Nanobody design against a DUF5640 domain-containing protein from Planococcaceae

Target sequence: MKWMRVLPIVLLTFLLAACGDSQLNLEGEWDANGSDGVAGSFDFKNNDLLTMDFGAMKFSYEWEVKGNQLHIVDKKDGEVKRDYFYEIEQHDKENITLYELDEDGKRVEGATIKLSK

Starting nanobody (the binder), numbered sequentially along its chain: QVQLVESGGGLVQAGDSLRLSCAASGLTDDIDYLGWFRQAPGREREFVASILLDDGDTYGTDSVKGRFAISRDNAKNTMYLQMNSLKPEDTAVYYCAAVEMPSPLTFKYYWGQGTQVTVSS

Predicted structure:
């Protein structure tokens, strides 16, 4: 298990003010661009399935949004093999930036994914 | 140390077949897949075909669909690319790769030195 943490307190404050739900604007297919120039397609399905298509490969993950955090889980045989946490910054309905978070809940320098429709 | 050595390239005519081999050594448990990429002069390196190490599923780019087939001999740690119905557009340096994905959209590549395939009309 790569890391198990949740909940920067900042998330609770913004969630209440926004009146949005945890799945606002993530569902569906996005063009994904990583900070190092890697591109792909992310499809966030309403049954908590996320498919990532990089042309060379397709991967399937479970996904969950709590407040402004995205949790992506890779399971094998019902066990978590690895997982990832991102802070969600929504610019508008069609543009989102994901900031990778470390074990302490802090943004990893230079590790971002831009989602666009 | 991951080492990848390609062989089997050469000069052939359009319509011919060719089989590329990639001898892999030092693969770690972190390697997610093996693949073939190619680079034609003046162009960026592009994906050709891949095989997942966990289940053996294969993927291929549309331009080689039905013509190229990737396979792996686990006992020899050797990956193959069978190339049939070759076209001049397939002319490129072909690279074997071992690839890790430690996080989404973050890839770490280990490259071979490449083997030249030239297809004449």
């Amino acid at each position: 298990m790569k890391w198990m943490r949740v909940l920067p307190i900042v998330l609770l404050t913004f969630l209440l003010a926004a009146c949005g739900d945890s799945q606002l604007n993530l569902e569906g297919e996005w063009d994904a661009n990583g900070s190092d120039g890697v591109a792909g397609s992310f499809d966030f399905k309403n049954n908590d399935l996320l498919t990532m298509d990089f042309g060379a490969m397709k991967f399937s993950y479970e996904w969950e949004v709590k407040g402004n955090q995205l949790h992506i889980v890779d399971k094998k045989d019902g066990e978590v093999k690895r997982d990832y946490f991102y802070e969600i910054e929504q610019h508008d309905k069609e543009n989102i930036t994901l900031y990778e978070l470390d074990e302490d809940g802090k943004r990893v320098e230079g590790a971002t994914i831009k989602l666009s429709k | 140390q991951v080492q990848l050595v390609e062989s089997g390239g050469g000069l052939v005519q359009a319509g011919d077949s060719l089989r590329l081999s990639c001898a892999a050594s030092g693969l770690t448990d972190d390697i997610d897949y093996l693949g073939w990429f190619r680079q034609a002069p003046g162009r960026e390196r592009e994906f050709v075909a891949s095989i997942l190490l966990d289940d053996g599923d294969t993927y291929g780019t549309d331009s080689v669909k039905g013509r190229f087939a990737i396979s792996r001999d686990n006992a020899k740690n050797t990956m193959y690319l069978q190339m049939n119905s070759l076209k001049p557009e397939d002319t490129a340096v072909y690279y074997c790769a071992a690839v890790e994905m430690p996080s989404p959209l973050t890839f770490k590549y280990y490259w071979g030195q490449g083997t030249q395939v030239t297809v004449s009309s």

All structures and effects on binding described here were computed, not measured.

Round 1. Tyr33Asp replaced a tyrosine in the binder's CDR1 that rested against the target's Met57. The substitution was predicted to be severely damaging, and the starting design remained the incumbent. The variant could not be placed reliably on the target. A short, charged carboxylate is probably a poor stand-in for tyrosine beside a nonpolar methionine.

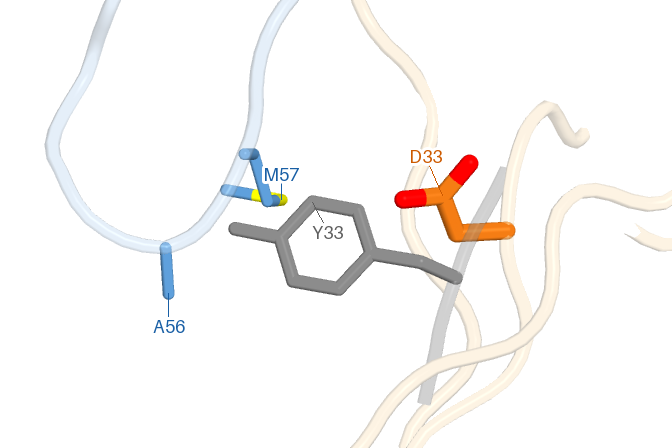
Tyr33Asp near target Ala56 and Met57, with the old side chain gray, the new one orange and the target's residues blue. Throughout, dashed lines are the polar contacts of just the one model drawn; a bond that most other predictions lack is treated as absent in the text.

Round 2. Leu52Thr, Pro104Gly and Leu105Trp were made together. In the binder, Leu52 of CDR2 had no lasting contact, while Pro104 of CDR3 lay against target Met52 and Tyr84. Its neighbor Leu105 sat among target Ala32, Asn33, Gly34, Val38, Ala39, Phe42, Phe54 and Ile113. Predicted affinity fell, and no dependable binding geometry emerged. Glycine may have loosened the loop, or tryptophan may have overfilled the leucine's site, but the effects could not be separated.

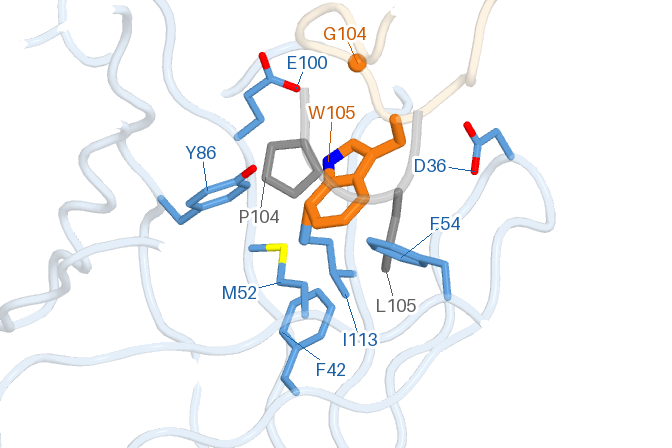
Leu105Trp and Pro104Gly, with target residues including Phe42, Met52, Phe54 and Ile113.

Round 3. Ser50Asn lengthened a CDR2 side chain that only grazed the target's Met57. This variant was predicted to bind more weakly and was dropped. The asparagine made just glancing contact with target Ala56 and Met57, and the salt bridge from binder Asp54 to target Lys81 disappeared. The larger residue may have nudged CDR2 out of position.

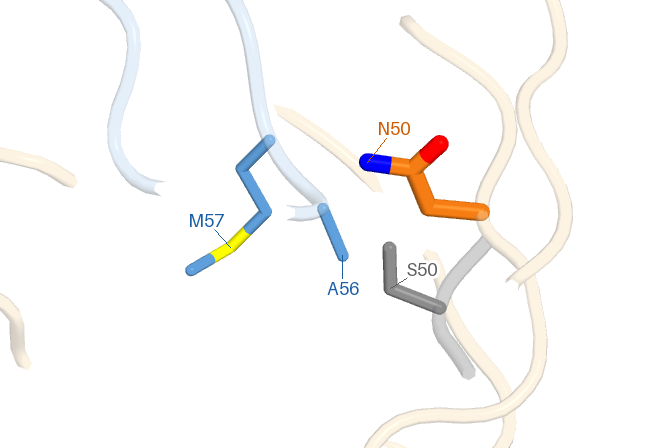
Ser50Asn beside target Ala56 and Met57.

Round 4. Ser50Ile was paired with Pro102Gln in CDR3. The old serine and proline brushed the target's Met57 and Tyr84, respectively. The pair was predicted to be damaging and left the binder's placement uncertain. As with asparagine, position 50 may have lacked room, although losing the proline could also have changed the shape of CDR3.

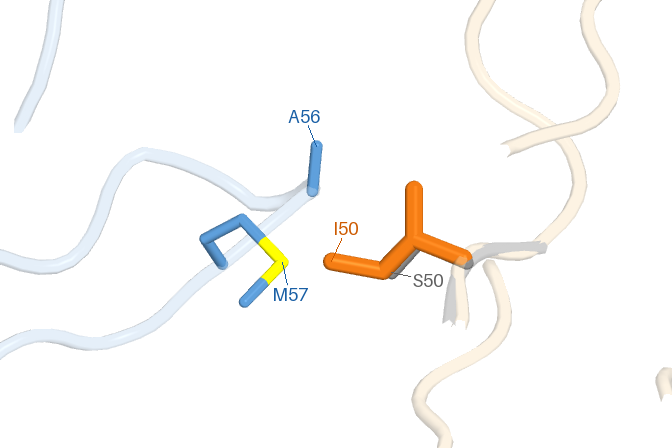
Ser50Ile, laid onto the earlier design's pose, with target Ala56 and Met57.

Round 5. Ser103Arg and Leu105Asn altered CDR3, where the serine lay against target Tyr84 and the leucine filled the largely nonpolar site around target Val38, Phe42 and Phe54. The combination was predicted to be tolerated, with no clear gain, so the incumbent stayed. Arg103 kept the contact with Tyr84 and formed salt bridges to target Asp36 and Glu100. Asn105 touched fewer residues but hydrogen-bonded to the backbone of Val38. Binder Met101 reached target Tyr61 and binder Thr106 hydrogen-bonded to Asp36, while the bridge from binder Asp54 to target Lys81 was lost. Gains and losses may have cancelled.

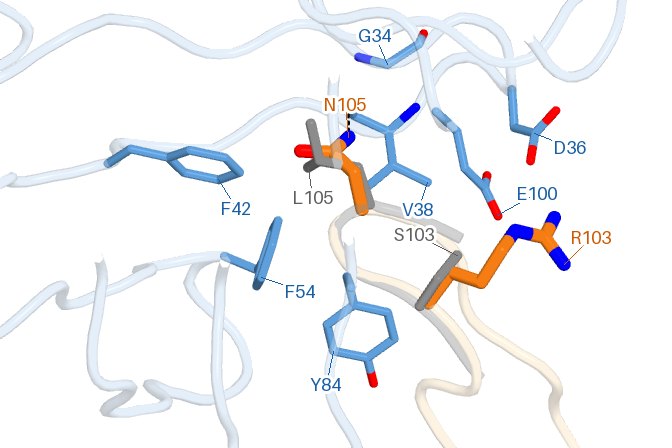
Leu105Asn and Ser103Arg, with target residues including Asp36, Val38, Phe54, Tyr84 and Glu100.

Round 6. Tyr33Asn, Leu52Tyr and Leu105Ile touched all three CDRs. The tyrosine had covered target Met57, Leu52 had no regular partner, and Leu105 had occupied the nonpolar site. Predicted affinity fell, with no trustworthy model of the complex. Losing Tyr33 was a plausible cause given round 1, but this variant alone could not establish that.

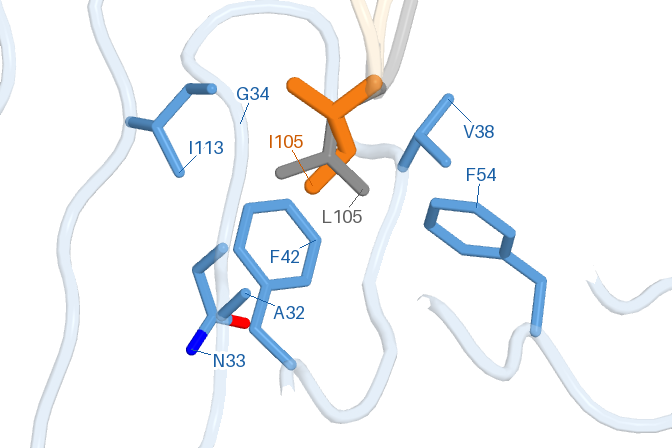
Leu105Ile, with target residues including Val38, Phe42, Phe54 and Ile113.

Round 7. Asp32Asn removed the charge from a CDR1 residue that formed a salt bridge with the target's Arg82. Weaker binding was predicted, and the binder had no well-defined position. Asparagine is nearly the same size and shape as aspartate, so the negative charge was probably what mattered.

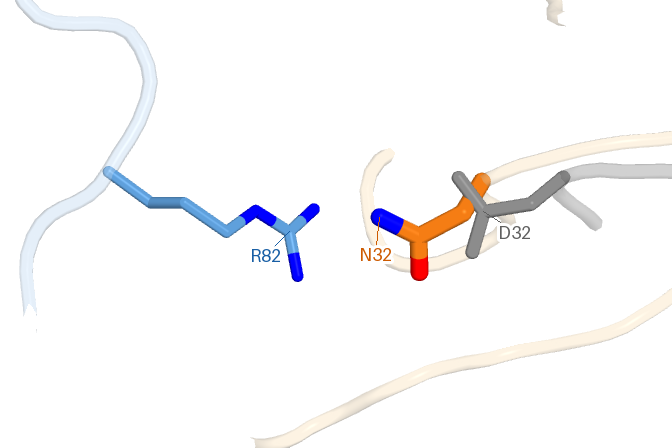
Asp32Asn with target Arg82.

Round 8. Met101Trp replaced the CDR3 methionine that leaned on the target's Phe59. Predicted affinity fell sharply, and no convincing complex was obtained. Methionine is slender and can bend around an aromatic neighbor, whereas tryptophan's broad, rigid ring probably could not fit the same space.

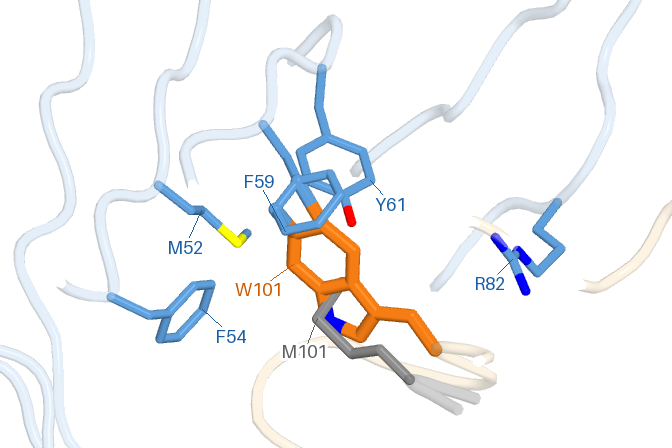
Met101Trp among target Met52, Phe54, Phe59, Tyr61 and Arg82.

Round 9. Leu105Ile was tried by itself, at the CDR3 position facing target Val38, Phe42, Phe54 and their neighbors. It was predicted to be tolerated, but did not displace the incumbent. Isoleucine retained target Ala32, Gly34, Val38, Phe42, Phe54 and Ile113, giving up Asn33 and Ala39. The site seemed indifferent to this change in branching, which suggested that the loss in round 6 involved Tyr33Asn, Leu52Tyr or both.

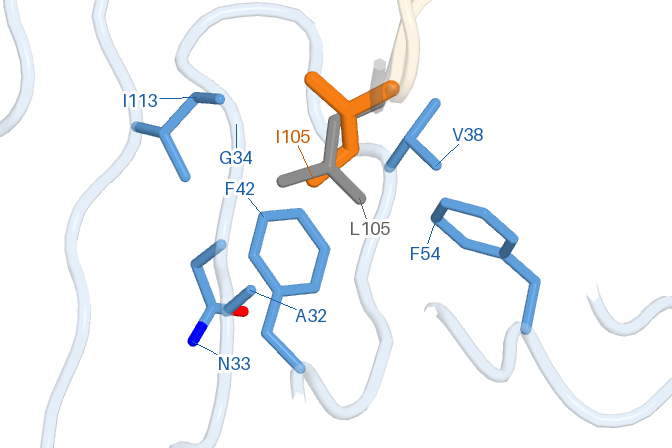
Leu105Ile alongside target residues including Gly34, Val38, Phe42 and Phe54.

Round 10. Pro104Tyr and Leu105Phe put adjacent aromatic rings into CDR3. The proline had met target Met52 and Tyr84, and the leucine the site around target Phe42 and Phe54. The variant was predicted to bind more weakly and could not be positioned with confidence. Although this surface is hydrophobic, one or both rings may have been too bulky for it.

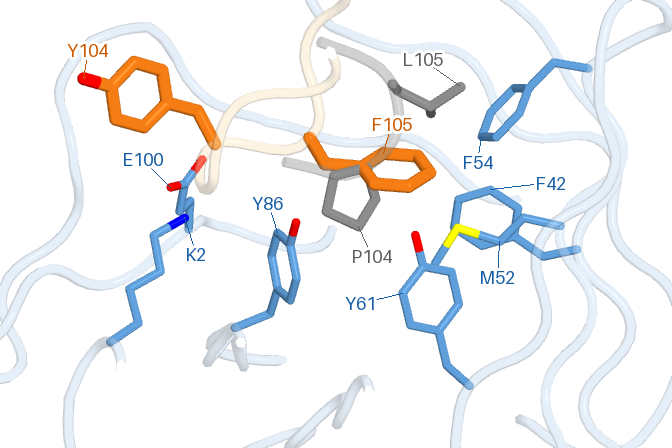
Leu105Phe and Pro104Tyr, laid onto the earlier design's pose, with target residues including Phe42, Met52, Phe54 and Tyr86.

Round 11. Asp54Trp, Met101Tyr and Pro102Phe introduced aromatics into CDR2 and CDR3. The aspartate had paired with target Lys81, the methionine had lain against target Phe59, and the proline had skimmed target Tyr84. Together they were predicted to be highly damaging, and no reliable arrangement was found. A ring at position 101 echoed round 8, though the removal of a salt bridge or of the proline could also have contributed.

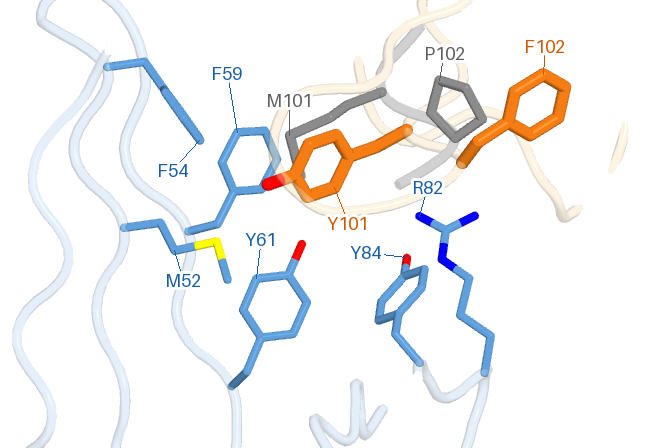
Met101Tyr and Pro102Phe, with target residues including Phe59, Tyr61, Arg82 and Tyr84.

Round 12. Ser103Arg returned, this time with Thr106Val. In the binder's CDR3, the serine contacted target Tyr84 and the threonine only lightly met target Asp36. Predicted affinity rose, and this variant became the incumbent. Arg103 lay along Tyr84 and Glu100 of the target and formed a salt bridge with the glutamate. Val106 had no persistent contact, and binder Asp32 gained one with target Phe59. The new charge pair was the most visible explanation, but neither substitution was tested alone.

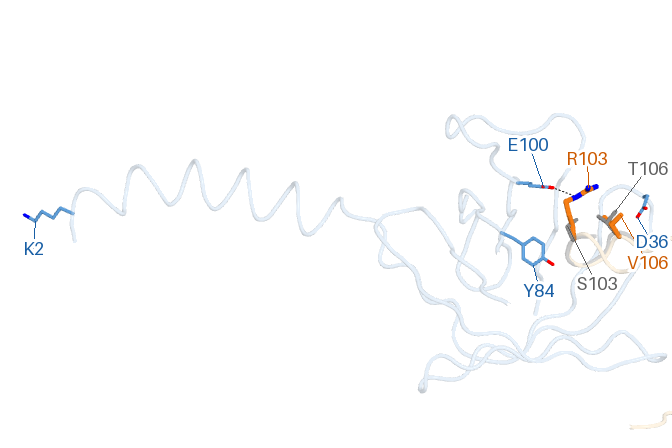
Ser103Arg and Thr106Val, with target Lys2, Asp36, Tyr84 and Glu100.

Round 13. Arg103His and Pro104Trp replaced the arginine paired with target Glu100 and the proline beside target Met52 and Tyr84. The result was predicted to bind far more weakly than the new incumbent, with no credible docking. Histidine is shorter than arginine and mostly uncharged at neutral pH, so it was unlikely to preserve the salt bridge. Tryptophan may also have crowded the interface.

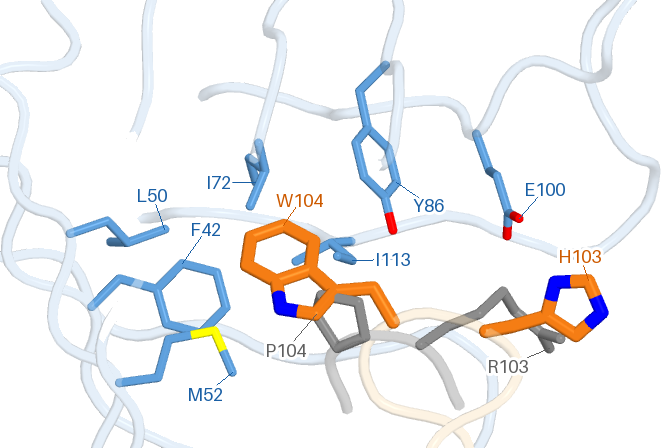
Pro104Trp and Arg103His, with target residues including Phe42, Met52, Tyr86 and Glu100.

Round 14. Tyr33Val and Leu105Val shrank the binder residues facing target Met57 and the nonpolar site around target Phe42. Predicted affinity fell, and the pair was discarded. Val33 touched target Met57 and Phe59, while Val105 kept target Gly34, Val38, Phe42, Phe54 and Ile113. Binder Asp30 gained a salt bridge to target Arg82, but binder Asp54 lost the one it had in the incumbent with target Lys76, and binder Tyr59 left Met57. With much of the contact at position 105 preserved, the missing tyrosine was the likelier, though unproven, cause.

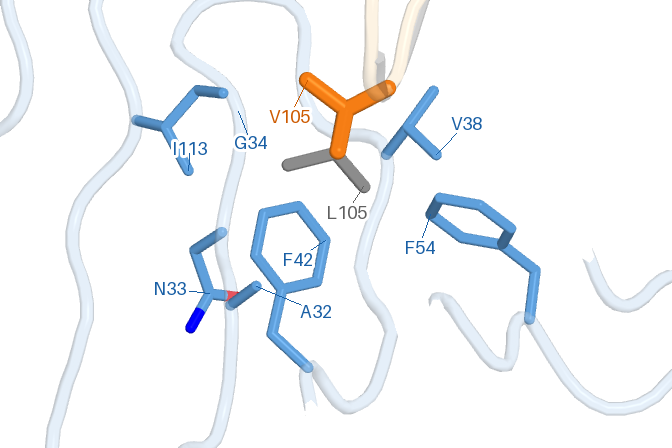
Leu105Val, with target residues including Gly34, Val38, Phe42, Phe54 and Ile113.

Round 15. Val99Ile added one carbon to a CDR3 residue that made no consistent contact with the target. The substitution was predicted to be advantageous and was carried forward with Arg103 and Val106. Isoleucine reached the target's Met57, probably filling a small nonpolar gap. CDR1 also gained contacts: Asp29 made a backbone hydrogen bond with target Lys81, Asp30 paired with target Arg82, and Tyr33 hydrogen-bonded to the backbone of target Lys58. These changes apparently outweighed the loss of binder Asp54's bridge to target Lys76 and binder Tyr59's contacts with Met57 and Lys58.

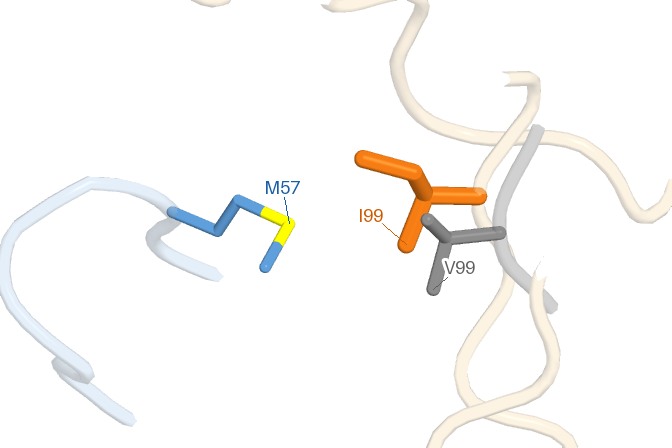
Val99Ile with target Met57.

Round 16. Asp29Gly, Asp30Tyr and Tyr33Thr rewrote part of CDR1. Asp29 had a salt bridge to target Lys76 and a backbone hydrogen bond with target Lys81, and Asp30 paired with target Arg82. Tyr33 covered target Met57 and Phe59 and bonded to the backbone of target Lys58. The set was predicted to be damaging. Gly29 merely grazed Lys81, and Thr33 retained only Met57. Tyr30 lay against Lys81 and Arg82 and hydrogen-bonded to the lysine's backbone, which seemingly did not repay the loss of the acidic groups and Tyr33.

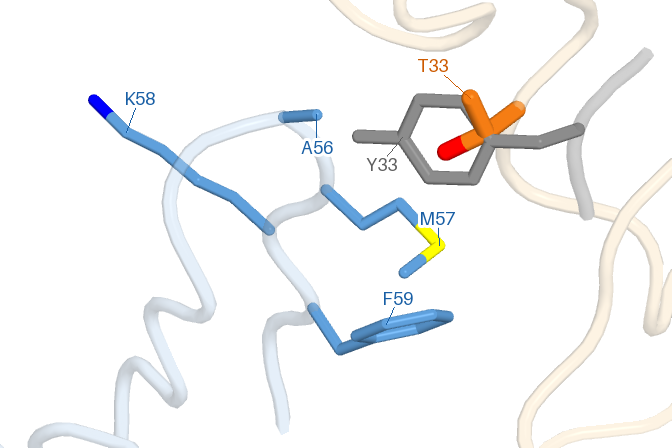
Tyr33Thr, with target Ala56, Met57, Lys58 and Phe59.

Round 17. Leu52Ser, Pro104Ile and Leu105Ala came together. Binder Leu52 still lacked a stable partner, Pro104 touched target Met52 and Tyr84, and Leu105 spread across the site around target Val38, Phe42, Phe54 and Ile113. The variant was predicted to bind more tightly and became the incumbent. Ile104 reached target Phe42, Met52, Tyr61, Tyr84, Tyr86 and Ile113, while Ala105 kept only Val38 and Phe54, and Ser52 made no lasting contact. Binder Met101 replaced Pro102 as the backbone hydrogen-bond partner of Tyr84, and Arg82 of the target lost its bonds to binder Asp30 and Met101. Shrinking position 105 may have let the isoleucine settle into the hydrophobic site, although no substitution here was isolated.

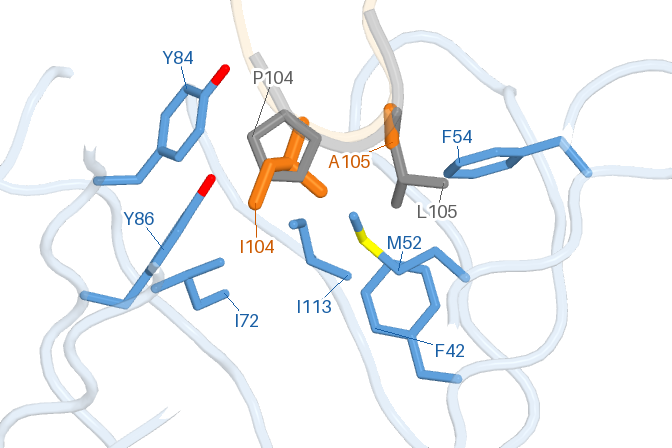
Leu105Ala and Pro104Ile, with target residues including Phe42, Met52, Phe54, Tyr84, Tyr86 and Ile113.

Round 18. Ser50Leu and Ile104Trp enlarged two binder residues. The serine by now hydrogen-bonded to the backbone of target Ala56, and the isoleucine sat among target Phe42, Met52, Tyr61, Tyr84, Tyr86 and Ile113. Predicted affinity fell steeply, and the complex could not be modelled reliably. Leucine has no hydroxyl to keep that bond, and tryptophan probably exceeded the available space. Both readings agreed with earlier rounds, though either substitution could have dominated.

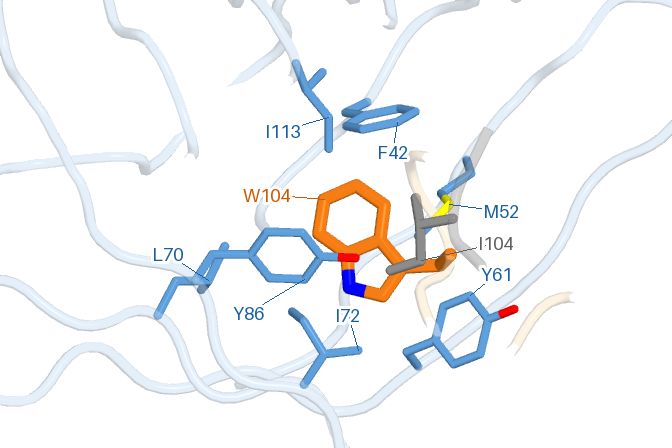
Ile104Trp, with target residues including Phe42, Met52, Tyr61, Tyr86 and Ile113.

Round 19. Tyr33Phe removed only the hydroxyl from the binder residue that lay over target Met57 and Phe59 and hydrogen-bonded to the backbone of target Lys58. The variant was predicted to bind more weakly, and the incumbent was retained. Phenylalanine kept both nonpolar contacts, and binder Tyr59 regained contact with Lys58, but the hydrogen bond was gone. This suggested that the hydroxyl itself contributed.

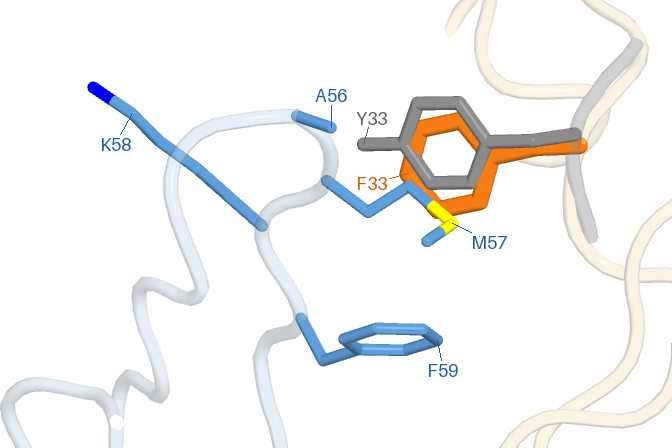
Tyr33Phe, with target Ala56, Met57, Lys58 and Phe59.

The best design overall was that of round 17, carrying Leu52Ser, Val99Ile, Ser103Arg, Pro104Ile, Leu105Ala and Thr106Val. It was predicted to bind far more tightly than the starting nanobody, with a confidently modelled interface.

Final sequence: QVQLVESGGGLVQAGDSLRLSCAASGLTDDIDYLGWFRQAPGREREFVASISLDDGDTYGTDSVKGRFAISRDNAKNTMYLQMNSLKPEDTAVYYCAAIEMPRIAVFKYYWGQGTQVTVSS

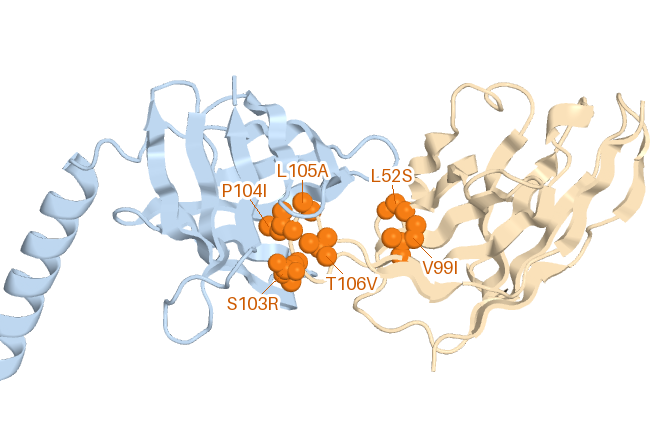
The whole final complex, with the target pale blue, the binder pale orange and the side chains that differ from the start as orange spheres.

The predictions favored a binder whose CDR3 fitted closely against the nonpolar side chains of the target's strands. The best arrangement had a branched aliphatic residue, Ile104, among target Phe42, Met52, Tyr61, Tyr84, Tyr86 and Ile113, with a small Ala105 beside it. Flexible Met101 and aromatic Phe107 of the binder covered target Phe54 and Phe59. Around the target loop containing Ala56 and Met57, the predictions favored isoleucine at binder position 99, tyrosine with its hydroxyl at 33 and a small serine at 50, supported by binder Phe47 and Tyr59.

Complementary charges completed the predicted interface. Binder Arg103 paired with target Glu100, binder Asp54 with target Lys76, and binder Asp32 with target Lys81 and Arg82, despite lying near the like charge of target Asp74. The predictions argued against neutralizing Asp32, replacing Tyr33 or enlarging Ser50. They also disfavored every variant with an aromatic ring at binder position 101, 104 or 105, although only Met101Trp was tested alone.